# Fitting an antibody Fv to an Scr1 family regulator

A surface that mixes acidic loops with nonpolar patches poses a chemical problem: a binder must replace the water around the charges while fitting closely against the rest. Here that surface belonged to an Scr1 family antitoxin-like transcriptional regulator from Streptomyces. All structures and effects on binding came from computation, and none from experiment.

Target: MPGIWIYASTLVPGPLQVPRYRMAVRAYPFAGESGHFEADLPRDIPAAFVLEESVLHHQVGDPDIMTAQISHLIGLLSVDSDISIAVIPLQSARSVGQLPREPFAIINGHKVLLPVASLPLEISHRDQVSRYSSAFFWLHQAALTGAAARRHLESLAGLQPALHTDRKT

Starting Fv: VH: QVQLVQSGAEVKKTGSSVKVSCKASGYAVGSRRVHWVRQAPGQALEWMGHFLSLVNESKYNDKFKGRVTLTVDRSMSTAYMELSSLRSEDTAMYYCKTHFGRSYYWGQGTMVTVSS VL: DIVMTQSPDSLAVSLGERATINCKSSQSLLLESLDINLLTWYQQKPGQPPKLLIYWGSNLESGVPDRFSGSGSGTDFTLTISSLQAEDVAVYYCQNSFNDQWTFGQGTKVEIK

Backbone model:
Amino acid sequence: MPGIWIYASTLVPGPLQVPRYRMAVRAYPFAGESGHFEADLPRDIPAAFVLEESVLHHQVGDPDIMTAQISHLIGLLSVDSDISIAVIPLQSARSVGQLPREPFAIINGHKVLLPVASLPLEISHRDQVSRYSSAFFWLHQAALTGAAARRHLESLAGLQPALHTDRKT
Amino acid sequence: QVQLVQSGAEVKKTGSSVKVSCKASGYAVGSRRVHWVRQAPGQALEWMGHFLSLVNESKYNDKFKGRVTLTVDRSMSTAYMELSSLRSEDTAMYYCKTHFGRSYYWGQGTMVTVSS
Amino acid sequence: DIVMTQSPDSLAVSLGERATINCKSSQSLLLESLDINLLTWYQQKPGQPPKLLIYWGSNLESGVPDRFSGSGSGTDFTLTISSLQAEDVAVYYCQNSFNDQWTFGQGTKVEIK
Repeated sequence: MPGIWIYASTLVPGPLQVPRYRMAVRAYPFAGESGHFEADLPRDIPAAFVLEESVLHHQVGDPDIMTAQISHLIGLLSVDSDISIAVIPLQSARSVGQLPREPFAIINGHKVLLPVASLPLEISHRDQVSRYSSAFFWLHQAALTGAAARRHLESLAGLQPALHTDRKT
Repeated sequence: QVQLVQSGAEVKKTGSSVKVSCKASGYAVGSRRVHWVRQAPGQALEWMGHFLSLVNESKYNDKFKGRVTLTVDRSMSTAYMELSSLRSEDTAMYYCKTHFGRSYYWGQGTMVTVSS
Repeated sequence: DIVMTQSPDSLAVSLGERATINCKSSQSLLLESLDINLLTWYQQKPGQPPKLLIYWGSNLESGVPDRFSGSGSGTDFTLTISSLQAEDVAVYYCQNSFNDQWTFGQGTKVEIK
């Protein structure tokens, strides 16, 4: 089955990053060890993202970068595509199978990538891929999608402090 | 080439259900978002909902919530729209729609006629 | 729901002349983060599914003749056919293309005078 599933619990994954966010992450030495996926998606490949809300509270760079990053996610949710973006609210009531966990990607239903150390760990064993696939669907069930996700992100964007704009002048 | 071929016309009684199929060739519909849109004779287009089988996500226009079920059979590369509790105002041409890359593909339409 | 209102309901235009169709949405369709308008124009001929003409307010779909153009922003949009051809006789629809919230205008029938 063609498609990429990405669960993000640390940083915004590379395919969803605005350029300024990406530059701020890449300025960090050992960026590949920060538990996120740097690679852009190939064009026309369906992708599903489950983001923990905490990812959007971690300030990468400055608050203006985070506002731009959240606004970009809102834009992606608004446009018709084969991309699904789901957001798990901080306050979600969760079953045990939905507790926050390590970031992971599932590639075409047969390979798991874990973004650890300088090289991602790859898992192709069928039983382990199946376990990660189940984990992804359970986490997705805890998440807001579509218009609900968009409204949630709009609320988060409204929390950015206006005081930073005063310092620019 | 990418093609969406829908099932044939249906004549149904009020209170029954209809299930329209939309078979894709030239790509796998199972990973793509499939929309369903209908058009009553002489009326505007009306969005019914979509299904994304990559994560088994369905979203419905609230007007139809509870009466519309959207599914995909990945092995047959076929999307389905089922509309239950049919009424005469459900008489319409029903279309499936998807895109691949930047191109949009529409099925040829399925006429559903509902009578007492 | 975002209400889409087209004007006129029908339009008769001489061959080779300009046809202009207006579309108004009840809410802004400008997606500021991407600087695009989520407004789509379709052409529909009898017995056929809709055909995409213009996406994001002003972007011409591949394979569509350049006599078609889209303009406007926010709540007010215009589809223009600069030189009407016989094959352009159709009903034209505007669409709010916000994901999960698609709504369509009532349509504008274009005929040759």

Binder residues are marked HC (heavy chain) or LC (light chain) and numbered sequentially along each; unmarked residues are the target's. Each design was built on and compared with the best so far, called the reference.

## 1. LC 97 and 98

Swapping S to Y at position 97 and F to I at position 98, in CDR-L3, ranked worse. LC Y97 reached S78, V79 and D80, where serine had only grazed S78. However, LC I98 lost the ring's contact with S78, and neighbouring LC N99 lost its backbone hydrogen bond there, perhaps outweighing the gain.

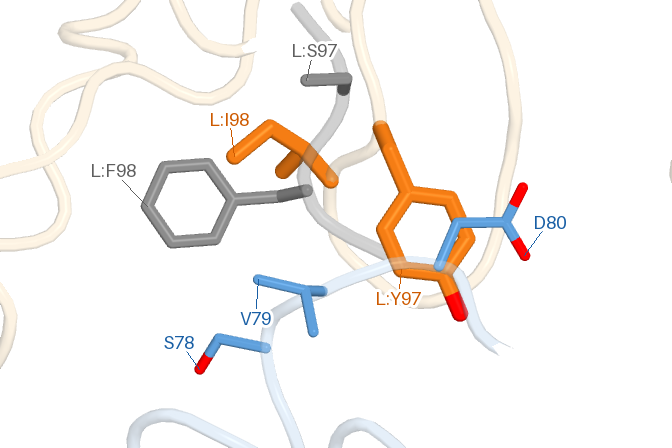
LC S to Y at position 97 and F to I at position 98 beside S78, V79 and D80, with old side chains gray, new ones orange and target residues blue. In every panel, a dashed line is a polar contact in that particular model; the text goes by what most predictions agree on, which may be fewer bonds.

## 2. HC 104 and LC 102

Y to W at HC position 104 (CDR-H3), with W to Y at LC position 102 (CDR-L3), ranked far worse. HC Y104 had brushed D80 and LC W102 had rested against it. With the rings exchanged, no reliable binding arrangement emerged, suggesting that shape mattered around this aspartate.

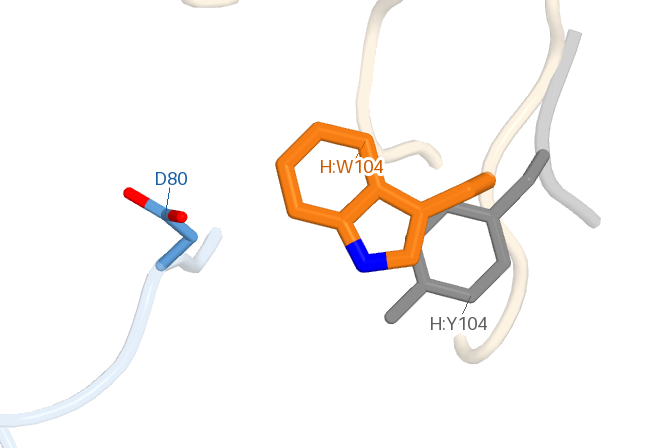
HC Y to W at position 104, near D80.

## 3. LC 30 and 32

In CDR-L1, L to Y at position 30 and E to S at position 32 were together predicted to stabilize the complex. Neither position touched the target consistently, before or after, so contacts did not explain the gain. This design became the reference.

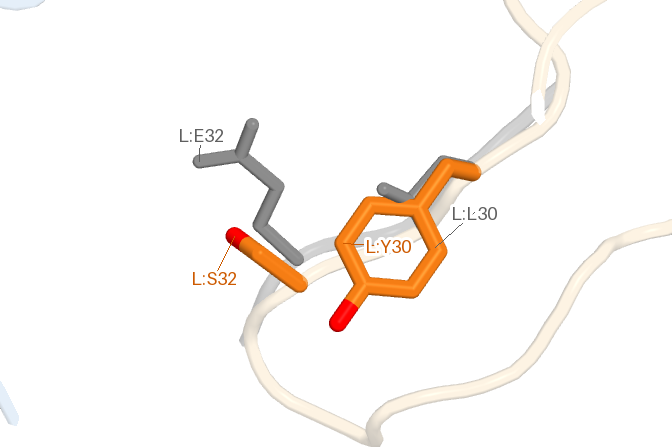
LC L to Y at position 30 and E to S at position 32, with no target residue close enough to draw.

## 4. HC 31, 57 and 97, and LC 100

This design combined HC swaps S to N at position 31 (CDR-H1), E to N at position 57 (CDR-H2) and K to Y at position 97 (CDR-H3) with D to K at LC position 100 (CDR-L3). It ranked far worse. The original residues had, respectively, hydrogen-bonded to the P2 backbone, hydrogen-bonded to S84, formed a salt bridge with D80 and bonded to the A147 backbone. The variant could not be docked with confidence, and no single swap could be blamed.

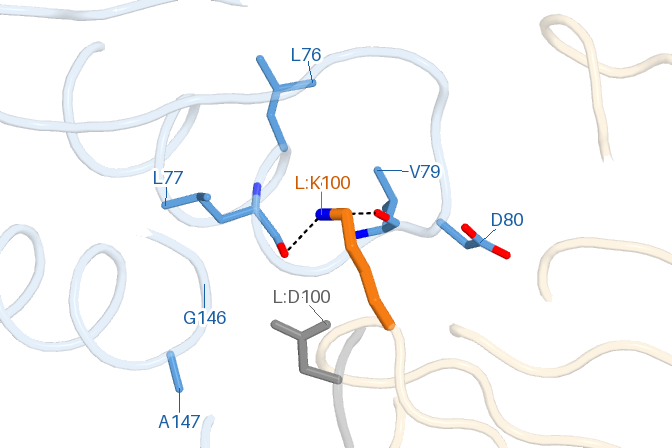
LC D to K at position 100, near D80, G146 and A147.

## 5. LC 34

L to F at position 34, in CDR-L1, was expected to help binding. Leucine had touched only G75, whereas phenylalanine lay against H72, G75, L76 and V79, and LC S33 gained a hydrogen bond to the G75 backbone. Glycine leaves a helix face open, which probably suited a broad, flat ring. The swap was carried forward.

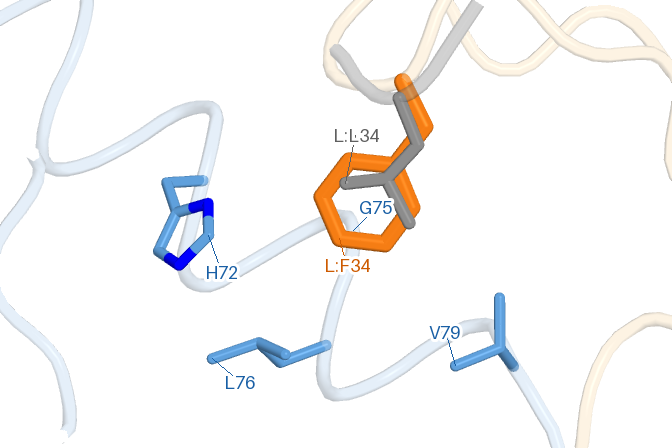
LC L to F at position 34, beside H72, G75, L76 and V79.

## 6. HC 97

K to H at position 97, in CDR-H3, ranked far worse. Lysine only skimmed D80 in this reference, yet its replacement left the complex's geometry uncertain. Histidine is shorter and mostly neutral, so lost positive charge near D80 was a plausible cause, consistent with the tyrosine in design 4.

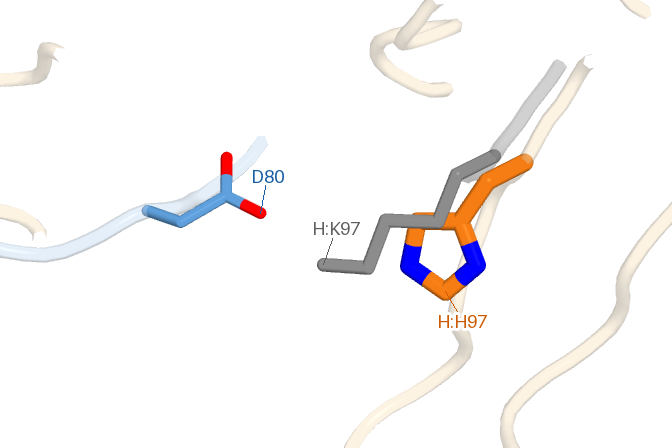
HC K to H at position 97 near D80, overlaid on the earlier design's pose.

## 7. HC 31 and 57, and LC 34 and 99

HC swaps S to G at position 31 and E to L at position 57, with LC swaps F to L at position 34 and N to K at position 99 (CDR-L3), were expected to hurt binding. The HC changes removed hydrogen bonds to P2 and S84. LC K99 kept the backbone bond to S78 and reached L77 and D80, but LC L34 again touched only G75. Undoing the gain of design 5 probably contributed.

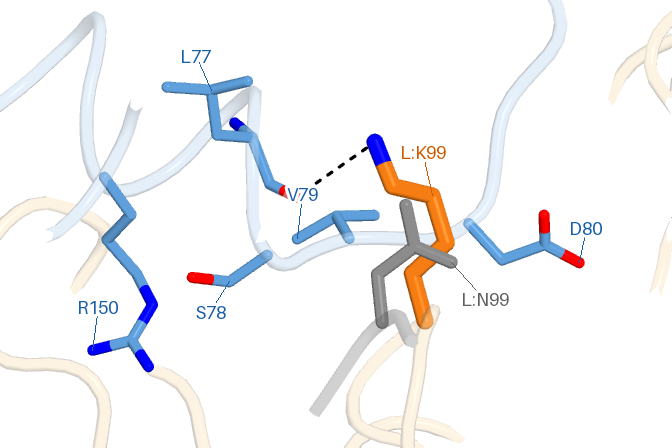
LC N to K at position 99, beside L77, S78, V79 and D80.

## 8. HC 100

In CDR-H3, F to K at position 100 was predicted to destabilize the complex greatly. The ring had lightly touched D44; lysine merely grazed D82. The binder shifted, breaking the salt bridge from HC R33 to D80 and the contact of HC K59 with T145. Despite the nearby acids, the ring's shape apparently served better than added charge.

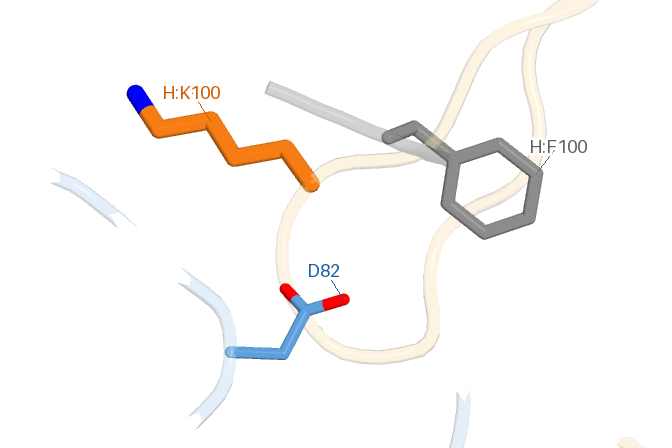
HC F to K at position 100, near D82.

## 9. HC 30, 31 and 57, and LC 99

HC swaps G to N at position 30 (CDR-H1), S to G at position 31 and E to L at position 57, with N to P at LC position 99, ranked better. Proline, lacking a backbone NH, gave up the hydrogen bond to S78 but extended its packing to V79 and D80, while LC F98 gained R150. HC L57 stayed against T145, and HC N30 and HC G31 made only glancing contacts. Better packing may have offset the lost hydrogen bonds, though no swap was isolated. All four entered the reference.

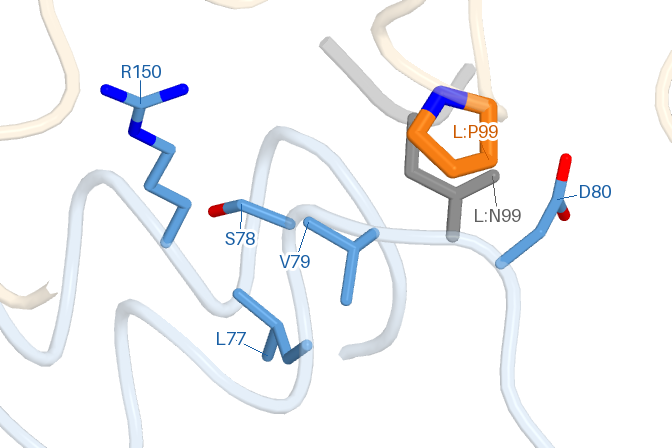
LC N to P at position 99, beside S78, V79 and D80.

## 10. HC 57 and 100

Pairing L to N at position 57 with F to H at position 100 ranked far worse. Leucine had leaned on T145 and phenylalanine on D44, and their more polar replacements yielded no dependable model of the complex. Either could have been responsible, although design 8 had already shown HC position 100 to be sensitive.

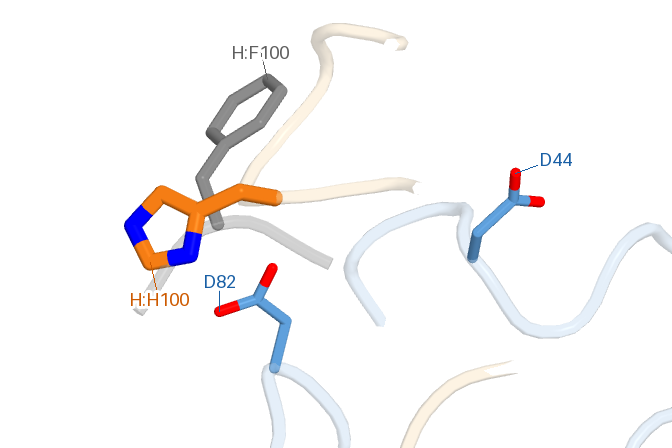
HC F to H at position 100, near D44 and D82.

## 11. LC 99

P to I at position 99 ranked about the same. Isoleucine covered S78, V79 and D80 as proline had and restored the backbone bond to S78, while LC D100 lost its bond to A147. These changes may have cancelled out, and proline stayed.

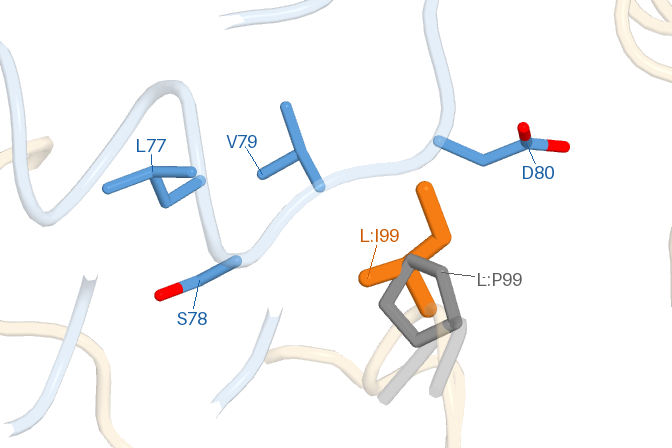
LC P to I at position 99, beside S78, V79 and D80.

## 12. HC 32

R to I at position 32, in CDR-H1, was expected to hurt binding severely. Arginine had paired with D82, hydrogen-bonded to the D44 backbone and lain against P46. Isoleucine merely touched D82, presumably lacking the reach and charge to link the two acidic loops.

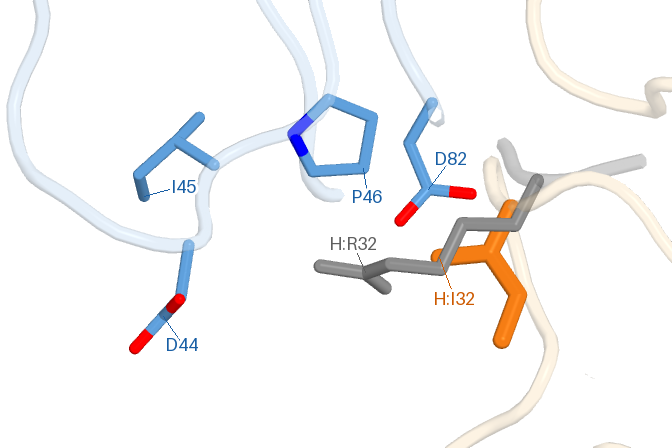
HC R to I at position 32, near D44, P46 and D82.

## 13. HC 33 and 54

With R to K at position 33 (CDR-H1) and L to P at position 54 (CDR-H2), the design ranked far worse. Lysine preserved the D80 salt bridge and added bonds to S81 and D82. Proline lost leucine's backbone hydrogen bond to W5 and its close fit against W5, P46, A47 and A48, making it the likelier cause.

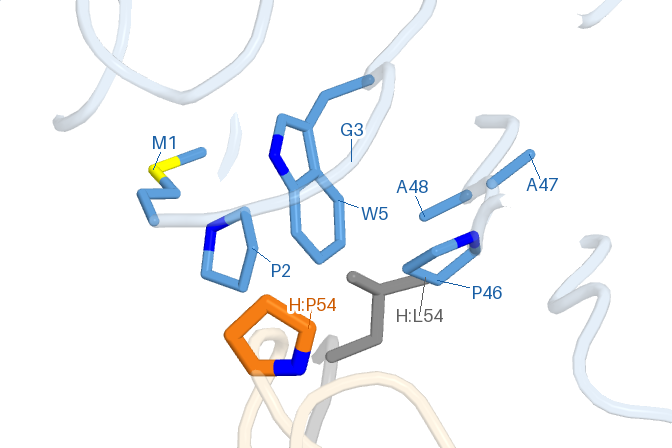
HC L to P at position 54, near W5, P46, A47 and A48.

## 14. HC 31 and 57, and LC 33 and 100

HC swaps G to S at position 31 and L to Y at position 57 accompanied LC swaps S to G at position 33 (CDR-L1) and D to S at position 100. The design ranked far worse. Previously, HC G31 had grazed P46, HC L57 had met T145, LC S33 had bonded to the S71 and G75 backbones, and LC D100 to that of A147. No trustworthy placement was found, leaving the cause unresolved.

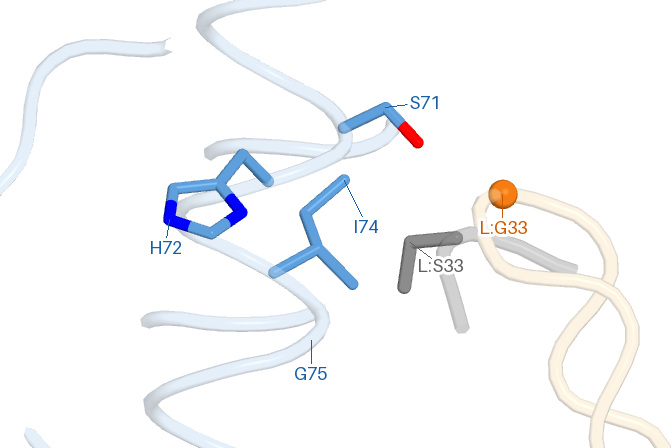
LC S to G at position 33 near S71 and G75, overlaid on the earlier design's pose.

## What the predictions favored

Design 9 was the overall best, ranking far better than the start with a confidently modelled interface. It carried HC N30, G31 and L57, and LC Y30, S32, F34 and P99.

Final Fv: VH: QVQLVQSGAEVKKTGSSVKVSCKASGYAVNGRRVHWVRQAPGQALEWMGHFLSLVNLSKYNDKFKGRVTLTVDRSMSTAYMELSSLRSEDTAMYYCKTHFGRSYYWGQGTMVTVSS VL: DIVMTQSPDSLAVSLGERATINCKSSQSLYLSSFDINLLTWYQQKPGQPPKLLIYWGSNLESGVPDRFSGSGSGTDFTLTISSLQAEDVAVYYCQNSFPDQWTFGQGTKVEIK

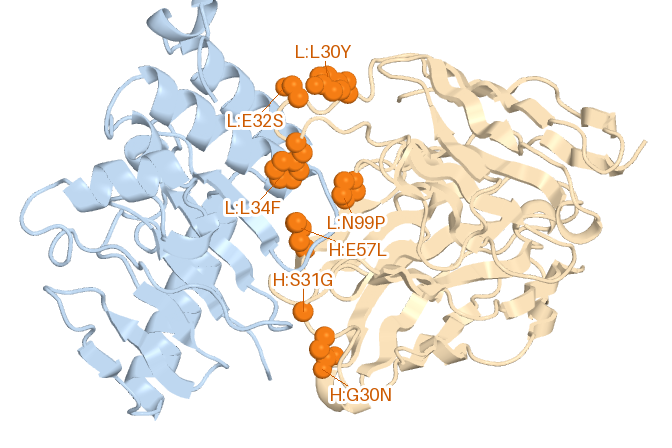
The final complex, with the target pale blue, the binder pale orange and side chains that differ from the start as orange spheres.

The predictions favored positive charge toward the acidic loops: arginine at HC 32 for D82, a basic residue at HC 33 for D80, and lysine nearby at HC 97. Around these they favored nonpolar packing, with leucine at HC 54 against W5 and P46 to A48, phenylalanine at HC 100 beside D44, and phenylalanine at LC 34 over G75. Proline or isoleucine served equally at LC 99, while LC S33 and LC D100 supplied hydrogen bonds to the target's backbone.

The clearest things to avoid were removing the charge at HC 32 or HC 97 and replacing the ring at HC 100 with lysine. Proline at HC 54 and exchanging the aromatics around D80 were also disfavored, though these were seen only in combined swaps.